# Side-chain changes in an antibody Fv against a bacterial PIN domain-containing protein

Target, a bacterial PIN domain-containing protein: MSEANGTYFIDTNIWLYAFFQTESGTNKQKIARSLIENKNVVVSTQVINEVCVNLIKKALMSETEIQPLIQDFYTRYQVIEFNCQILMNASRLRQSYNLSFWDSLFVACALEAGVETLYSEDMQNGLIVSEHLRIVNPFEPSEG

Starting antibody Fv: VH: EVQLQQSGPELVKPGASVKMSCKASGYDSTKYLMHWVKQKPGQGLEWIGYIDPGDDSTKYNEKFKGKATLTSDKSSSTAYMELSSLTSEDSAVYYCARLDIDSYWGQGTLVTVSA VL: DIVMTQSPATLSVTPGDRVSLSCRASQSILFQVHWYRQKSHESPRLLIKYASKLDSGIPSRFSGSGSGSDFTLSINSVEPEDVGVYYCQNLFTLSATFGSGTKLEIK

Predicted complex (target, then binder):
Amino acid sequence: MSEANGTYFIDTNIWLYAFFQTESGTNKQKIARSLIENKNVVVSTQVINEVCVNLIKKALMSETEIQPLIQDFYTRYQVIEFNCQILMNASRLRQSYNLSFWDSLFVACALEAGVETLYSEDMQNGLIVSEHLRIVNPFEPSEG
Amino acid sequence: EVQLQQSGPELVKPGASVKMSCKASGYDSTKYLMHWVKQKPGQGLEWIGYIDPGDDSTKYNEKFKGKATLTSDKSSSTAYMELSSLTSEDSAVYYCARLDIDSYWGQGTLVTVSA
Amino acid sequence: DIVMTQSPATLSVTPGDRVSLSCRASQSILFQVHWYRQKSHESPRLLIKYASKLDSGIPSRFSGSGSGSDFTLSINSVEPEDVGVYYCQNLFTLSATFGSGTKLEIK
Repeated sequence: MSEANGTYFIDTNIWLYAFFQTESGTNKQKIARSLIENKNVVVSTQVINEVCVNLIKKALMSETEIQPLIQDFYTRYQVIEFNCQILMNASRLRQSYNLSFWDSLFVACALEAGVETLYSEDMQNGLIVSEHLRIVNPFEPSEG
Repeated sequence: EVQLQQSGPELVKPGASVKMSCKASGYDSTKYLMHWVKQKPGQGLEWIGYIDPGDDSTKYNEKFKGKATLTSDKSSSTAYMELSSLTSEDSAVYYCARLDIDSYWGQGTLVTVSA
Repeated sequence: DIVMTQSPATLSVTPGDRVSLSCRASQSILFQVHWYRQKSHESPRLLIKYASKLDSGIPSRFSGSGSGSDFTLSINSVEPEDVGVYYCQNLFTLSATFGSGTKLEIK
């Protein structure tokens, strides 16, 4: 249980597994909750927005409930906000890697934060970006 | 229709062990954690630990490591807790519970440790 | 580990009073709190899910609010049947830790 030692970026789907007990209701939630318990988690404003969209749609949260949740993200975690440099870097990443528009922004924010690991279910597991950021699917076996 | 049926009360001597059961029905027990909770008379709820019946993994409150052992039997949808080296401090009601987006509790098993 | 601290320990009220029960987590747990009521000789009963959502069958006089580390359960007009002990539960981690409880009594 030492996967929570460092600082890492977590994309949206892992947050959703942590928050929603679904019919998949197995190891994915356990893994996701262990990741978000680490105080050294990094997210972007895009992640917060996507989490909020899902909480509104799936958990029927009101805006009066969403507002304090946004503050909680800023209080508990490091939040990377978009700026021109991040947008430019995301565009360069799309030239160099097979990344979707929004995934490139996650990657650009992770690089800006200086983390070595980005946890994502949907991006290419094991991809190394800019020689030092590794994209990891935490739900796959280490060699899987 | 979710139900958690616990085994009956136990009167035991100090130093002995006791094993109690919690039978789940009305849902697929392999898809949800089973939690165990202690409540001494007139006191609050104290989390002991959980077992995942799907893979038999467990997690314990540090206070109960060495005291409680959680196991499960998938074929009967039954979870078990064994308490070892009993003392008067172990006299309590013990609940099993499914604690996720919803909450379901067994009726409790009273354990009385009597010299 | 996350410690849940409840206050007050006991609350004595008159039927019809509006009351608020406090629960504080030792760190931010976002909205991941459940509230229970336990009547004498019964198992706990889920009242409020995810800090603010009433469970099915719970009267509308109950409400929950709060976020981060500070949460409140409110009863806008206490009825005699509301006597019992109220617990908050951490849902943020799989270690399902509970607060110490608030006992609600009728004068």

Binder residues carry the prefix H: (heavy chain) or L: (light chain), and target residues have none. Numbering is sequential along each chain, not by an antibody scheme. Every structure and outcome here was predicted by computation, and none was measured.

The site was mostly helical. In the starting model, L:Leu30 and L:Phe31 covered a hydrophobic patch around Phe19 and Leu69, while CDR-L2 reached Glu65 and CDR-L3 lay along Arg33, Ile36 and Glu37. CDR-H2 surrounded Lys30, and H:Tyr32 rested against the loop residue Gln21. Each trial was compared with the parent sequence, the best design up to that point.

## Trial 1: H:Leu33Met, H:Tyr50Ala, L:Lys53Gln

These changes came out far behind in the prediction, with no reliable pose. H:Leu33 (CDR-H1) and H:Tyr50 (CDR-H2) had only grazed Lys30. L:Lys53 (CDR-L2) had formed a salt bridge with Glu65, hydrogen-bonded to the Leu60 backbone and packed against Met61. Losing its charge may have mattered, though that change was not tested alone.

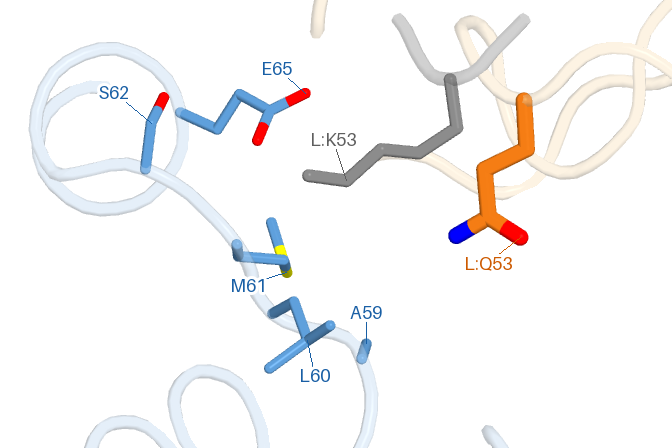
L:Lys53Gln near Leu60, Met61 and Glu65, with the old side chain gray, the new one orange and target residues blue. Throughout, dashed lines are the polar contacts of just the one model drawn; only those that persist from model to model count as bonds in the text.

## Trial 2: H:Lys31Asn, L:Tyr50Met, L:Leu91Glu

The prediction put this variant behind the parent sequence. H:Asn31 (CDR-H1) made hydrogen bonds to Ser24 and Thr26, where lysine had hardly engaged the loop, and L:Glu91 (CDR-L3) added a salt bridge to Arg33. However, L:Met50 (CDR-L2) lacked the tyrosine's hydrogen bond to the Phe19 backbone, and L:Gln32 and L:Phe92 lost theirs to Arg33. The new polar contacts apparently did not make up for those displaced.

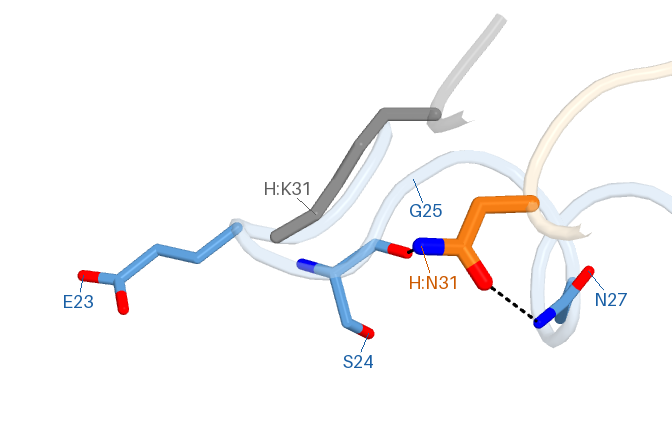
H:Lys31Asn beside Glu23, Ser24 and Gly25.

## Trial 3: H:Leu33Phe, L:Tyr50Arg

This pair fell far behind in the prediction and could not be placed confidently. It put a larger ring at the edge of the Lys30 site and replaced the tyrosine bonded to Phe19 with a positive charge. Either crowding or the added charge could have been responsible.

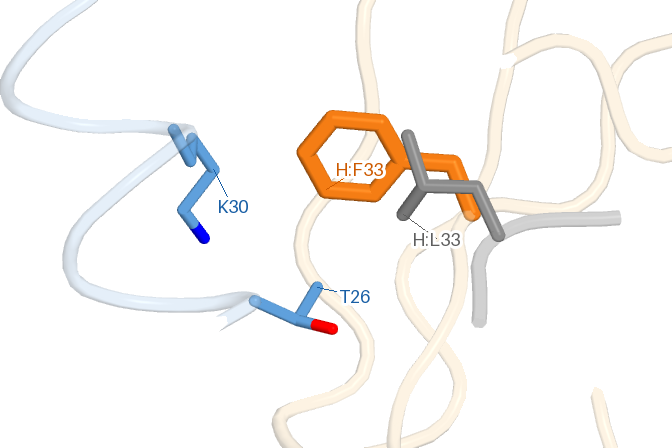
H:Leu33Phe near Thr26 and Lys30.

## Trial 4: L:Leu30Val

On its own, this change came out far behind in the prediction. The CDR-L1 leucine had packed against Phe19, Leu69 and Asp72, and with valine no dependable pose emerged. Valine is also hydrophobic but is shorter and branches nearer the backbone, so it probably could not fill the same space.

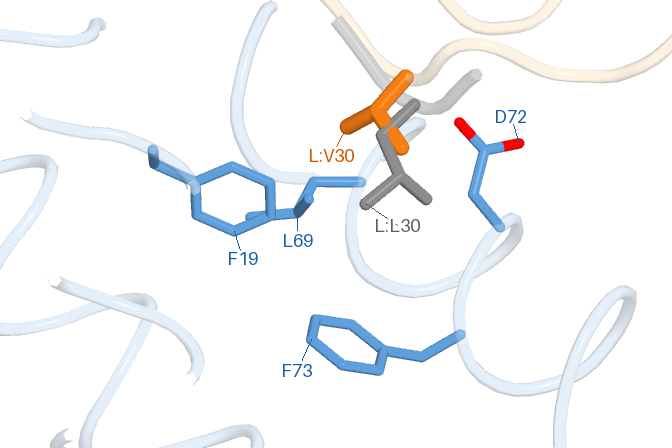
L:Leu30Val among Phe19, Leu69, Asp72 and Phe73.

## Trial 5: H:Asp100Ser, L:Ser52Gly, L:Leu91Gly

The variant finished behind in the prediction, and its pose was uncertain. H:Asp100 (CDR-H3) had only brushed Gln21, whereas L:Ser52 (CDR-L2) had hydrogen-bonded to Glu65 and the L:Leu91 backbone to Arg33. The glycines removed a hydroxyl and may have loosened both light-chain loops, but the individual effects could not be separated.

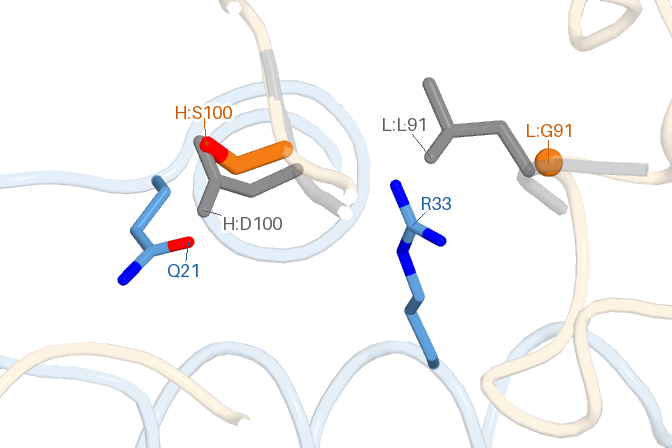
L:Leu91Gly and H:Asp100Ser with Arg33 and Gln21.

## Trial 6: H:Lys31Tyr, L:Leu94Asp

Together these came out far behind in the prediction, without a trustworthy pose. H:Lys31 had been peripheral, but L:Leu94 (CDR-L3) had packed against Lys30 and Arg33. Aspartate might seem suited to those basic neighbors, yet a charge is costly to bury. That cost, or the bulk of the tyrosine, may explain the result.

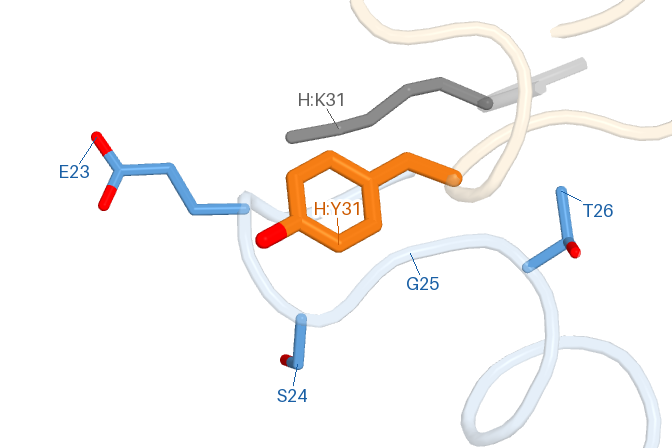
H:Lys31Tyr beside Glu23, Ser24, Gly25 and Thr26.

## Trial 7: H:Asp55Asn

This change left the design far behind in the prediction. The CDR-H2 aspartate had formed a salt bridge with Lys30, and the variant had no convincing pose. Asparagine keeps nearly the same shape without the charge, which suggested that the charge itself mattered.

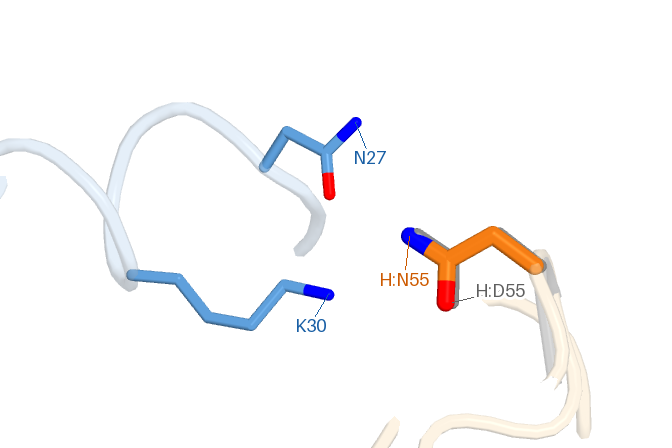
H:Asp55Asn near Asn27 and Lys30, with the variant laid onto the earlier design's pose.

## Trial 8: H:Tyr32Leu, H:Asp55Ala, H:Asp100Leu

The prediction placed this combination far behind, with no settled pose. It removed the CDR-H1 ring that packed on Gln21, put a hydrophobic group near that polar residue, and gave up the H:Asp55 salt bridge. Given Trial 7, the last of these may have been enough.

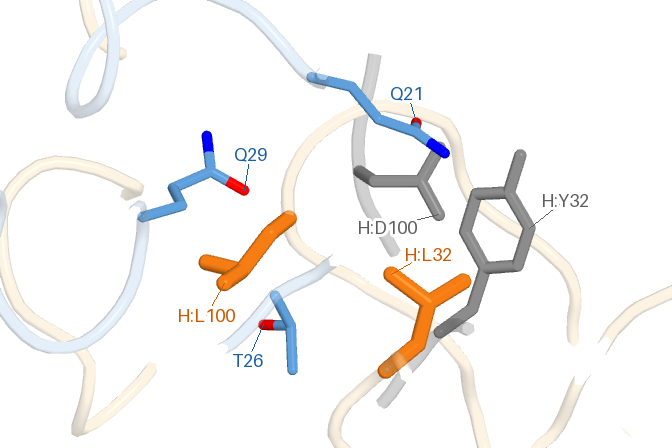
H:Tyr32Leu and H:Asp100Leu near Gln21, Thr26 and Gln29.

## Trial 9: L:Tyr50Val, L:Leu94Asn

This pair came out ahead in the prediction and became the parent sequence. L:Asn94 still packed against Lys30 and Arg33, and its neutral amide added hydrogen bonds to Ser34 and the Lys30 backbone. H:Tyr50 also settled against Lys30. L:Val50 made no lasting contact, and the bonds from L:Gln32 and L:Phe92 to Arg33 disappeared. The contacts pointed to asparagine as the likelier source of the gain, although it was not isolated.

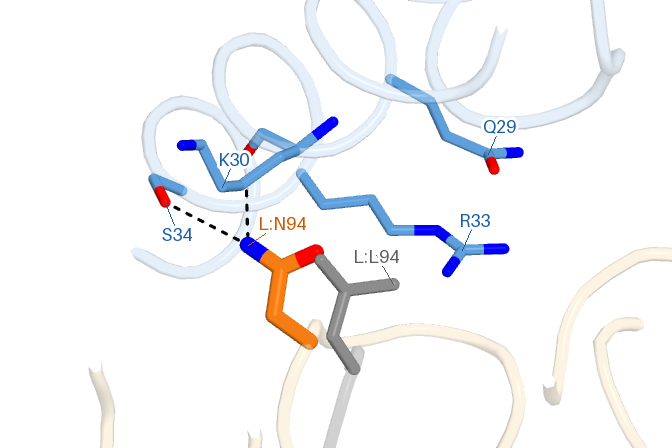
L:Leu94Asn beside Lys30, Arg33 and Ser34.

## Trial 10: L:Gln27Trp

The change came out about level in the prediction and was not kept. In CDR-L1, glutamine's hydrogen bonds to Lys39 and Arg76 gave way to tryptophan packing on Arg76. L:Phe92 lost its own contact with that arginine, and L:Lys53 its bond to Leu60. The new packing seemed only to offset the losses.

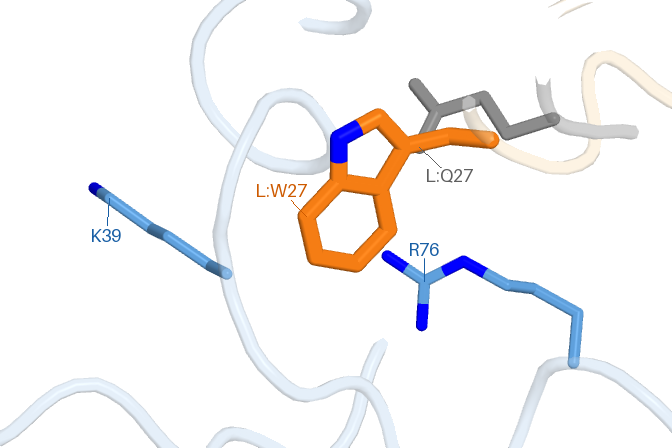
L:Gln27Trp near Lys39 and Arg76.

## Trial 11: H:Asp100Ser, L:Gln32Met, L:Val50Tyr

These changes moved ahead in the prediction, and all were carried forward. H:Ser100 hydrogen-bonded to Gln21, where aspartate had only packed, and H:Ile101 came to rest against Phe20 and Gln21. L:Met32 (CDR-L1) kept glutamine's contact with Phe19 using a less polar side chain, while the restored L:Tyr50 regained its bond to the Phe19 backbone. Credit could not be divided, but H:Asp100Ser, also present in Trial 5, was evidently tolerated in this setting.

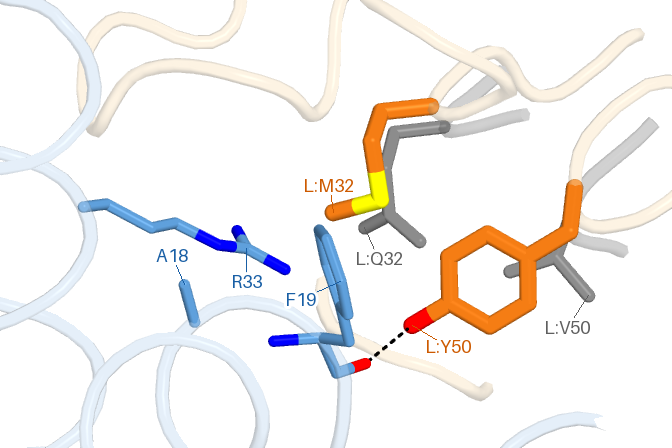
L:Gln32Met and L:Val50Tyr around Ala18, Phe19 and Arg33.

## Trial 12: H:Ile101Leu, L:Tyr50His

The prediction put this pair roughly even with the parent sequence, which was retained. H:Leu101 (CDR-H3) lost the isoleucine's packing on Phe20 and Gln21, and L:His50 only skimmed Phe19. The contacts did not explain the unchanged outcome, though neither lost interaction appeared essential.

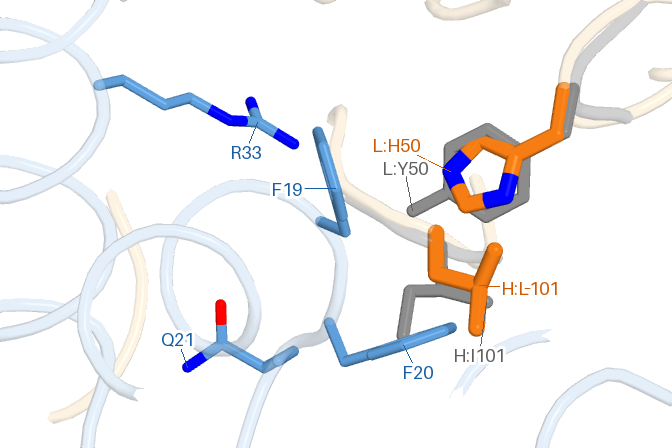
H:Ile101Leu and L:Tyr50His near Phe19, Phe20 and Gln21.

## Trial 13: H:Ile101Thr

Threonine came out ahead in the prediction and entered the parent sequence. It traded packing on Phe20 and Gln21 for a hydrogen bond to the Gln21 backbone. H:Ser100 gained a bond to Gln29, and L:Tyr50 packed against Phe20. Threonine branches like isoleucine but carries a hydroxyl, a combination that probably suited the exposed backbone of this loop.

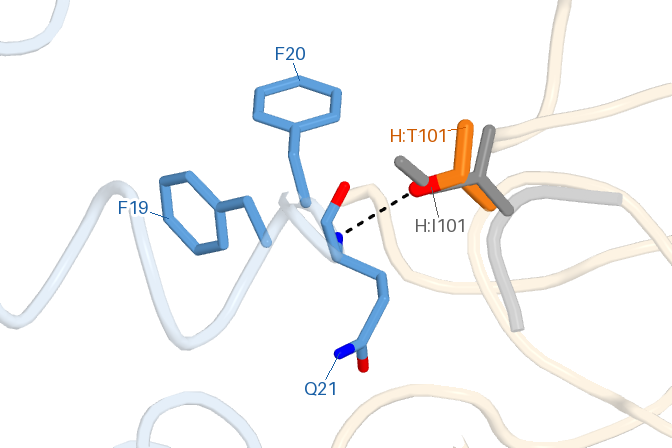
H:Ile101Thr beside Phe19, Phe20 and Gln21.

## Trial 14: L:Leu30Phe, L:Leu91Ser, L:Asn94Asp

This set landed behind in the prediction. L:Phe30 extended leucine's contacts to Trp15, Phe73 and Tyr77, and L:Ser91 kept the backbone bond to Arg33. L:Asp94 exchanged the bonds to Lys30 and Ser34 for a salt bridge with Arg33. Meanwhile, H:Ser100, H:Thr101 and L:Tyr50 lost their hydrogen bonds, and the heavy chain picked up contacts at Ser24 and Thr26. The binder may have shifted, gaining locally at the expense of its overall fit.

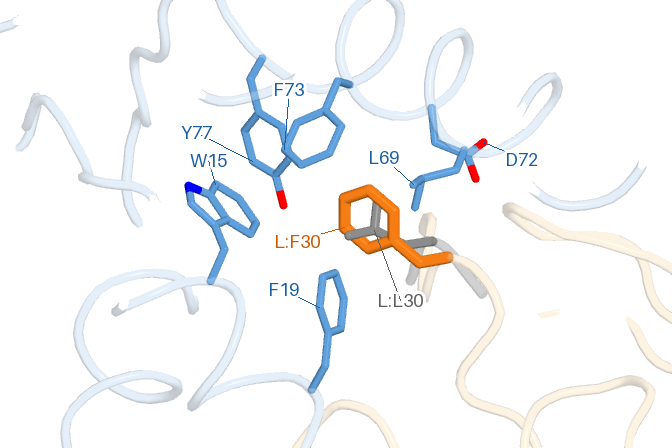
L:Leu30Phe among Trp15, Phe19, Leu69, Phe73 and Tyr77.

## Trial 15: H:Asp52Gln, H:Asp55Ile, H:Thr101Ser

The variant dropped far behind in the prediction. CDR-H2 lost its salt bridges to Lys30: H:Gln52 retained a hydrogen bond and touched Thr26, while H:Ile55 hardly reached the lysine. H:Ser101 made no persistent contact despite its hydroxyl, hinting that threonine's methyl group had helped position it. As in Trials 7 and 8, losing the charge of H:Asp55 was a likely contributor.

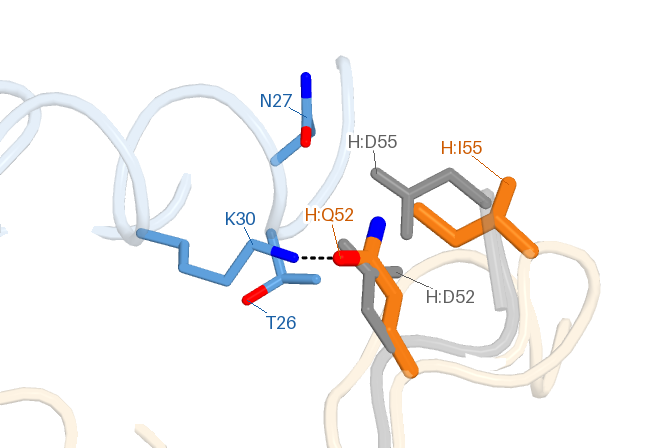
H:Asp52Gln and H:Asp55Ile near Thr26, Asn27 and Lys30.

## Trial 16: H:Gly54Tyr

This change came out neither ahead nor behind in the prediction, so the glycine stayed. Tyrosine packed against Thr26 from a CDR-H2 position that had made no regular contact. There was evidently room for a ring, but covering this edge of the site seemed to add little.

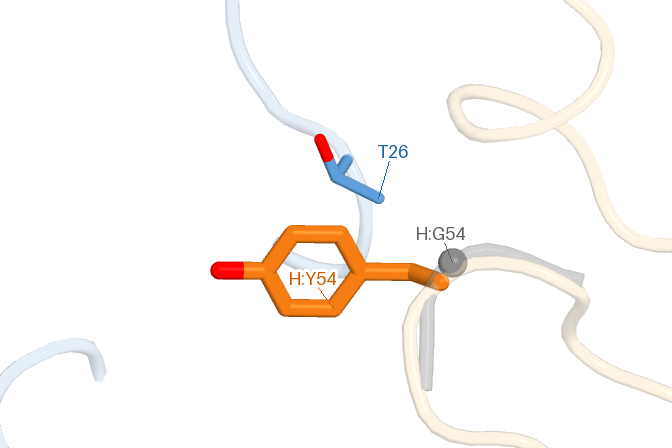
H:Gly54Tyr beside Thr26.

## Trial 17: H:Asp52Asn

Asparagine came out behind in the prediction and was not adopted. It hydrogen-bonded to Asn27 in place of the salt bridge to Lys30, and H:Asp55 lost its salt bridge as well. The aspartates thus appeared to hold the lysine jointly.

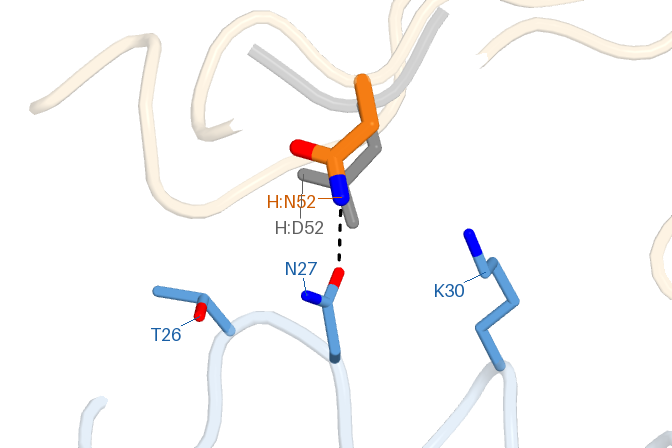
H:Asp52Asn near Thr26, Asn27 and Lys30.

## The resulting design

The best design came from Trial 13. It finished far ahead of the start in the prediction, with a confidently modelled interface. It carried H:Asp100Ser, H:Ile101Thr, L:Gln32Met and L:Leu94Asn, with L:Tyr50 changed and then restored.

Final sequence: VH: EVQLQQSGPELVKPGASVKMSCKASGYDSTKYLMHWVKQKPGQGLEWIGYIDPGDDSTKYNEKFKGKATLTSDKSSSTAYMELSSLTSEDSAVYYCARLSTDSYWGQGTLVTVSA VL: DIVMTQSPATLSVTPGDRVSLSCRASQSILFMVHWYRQKSHESPRLLIKYASKLDSGIPSRFSGSGSGSDFTLSINSVEPEDVGVYYCQNLFTNSATFGSGTKLEIK

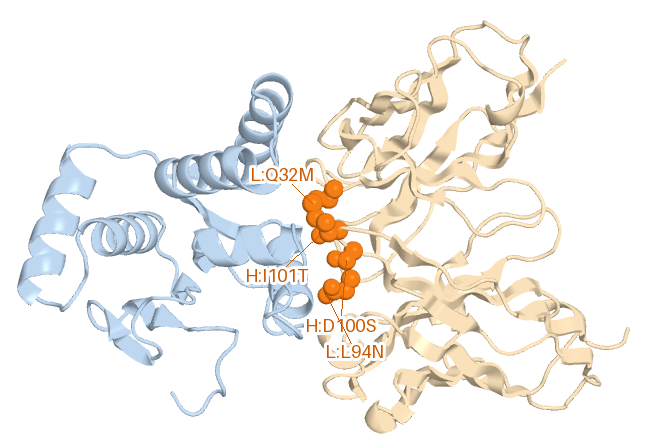
The whole final complex, with the target pale blue, the binder pale orange and side chains that differ from the start as orange spheres.

## What this target wants from a binder

The predictions favored negative charges around Lys30, from H:Asp52 and H:Asp55, with H:Tyr50 and H:Ser57 alongside. On the Phe19 and Leu69 patch they favored hydrophobic side chains of fitting shape, above all L:Leu30, accompanied by L:Phe31 and L:Met32. L:Phe92 covered Ile36, Glu37 and Arg76, while L:Ser52 and L:Lys53 complemented Glu65, although none of these was tested alone.

Small, neutral hydrogen-bonding side chains were favored along the polar surface: H:Thr101 at the Gln21 backbone and, as parts of combined changes, H:Ser100 near Gln29 and L:Asn94 at Lys30 and Ser34. L:Tyr50 made useful-looking contacts but appeared replaceable.

The predictions argued most clearly against neutralizing either CDR-H2 aspartate or shortening L:Leu30. Variants with an acid at L:91 or L:94 also fell behind, always alongside other changes, and large rings at the peripheral L:27 and H:54 brought no predicted gain.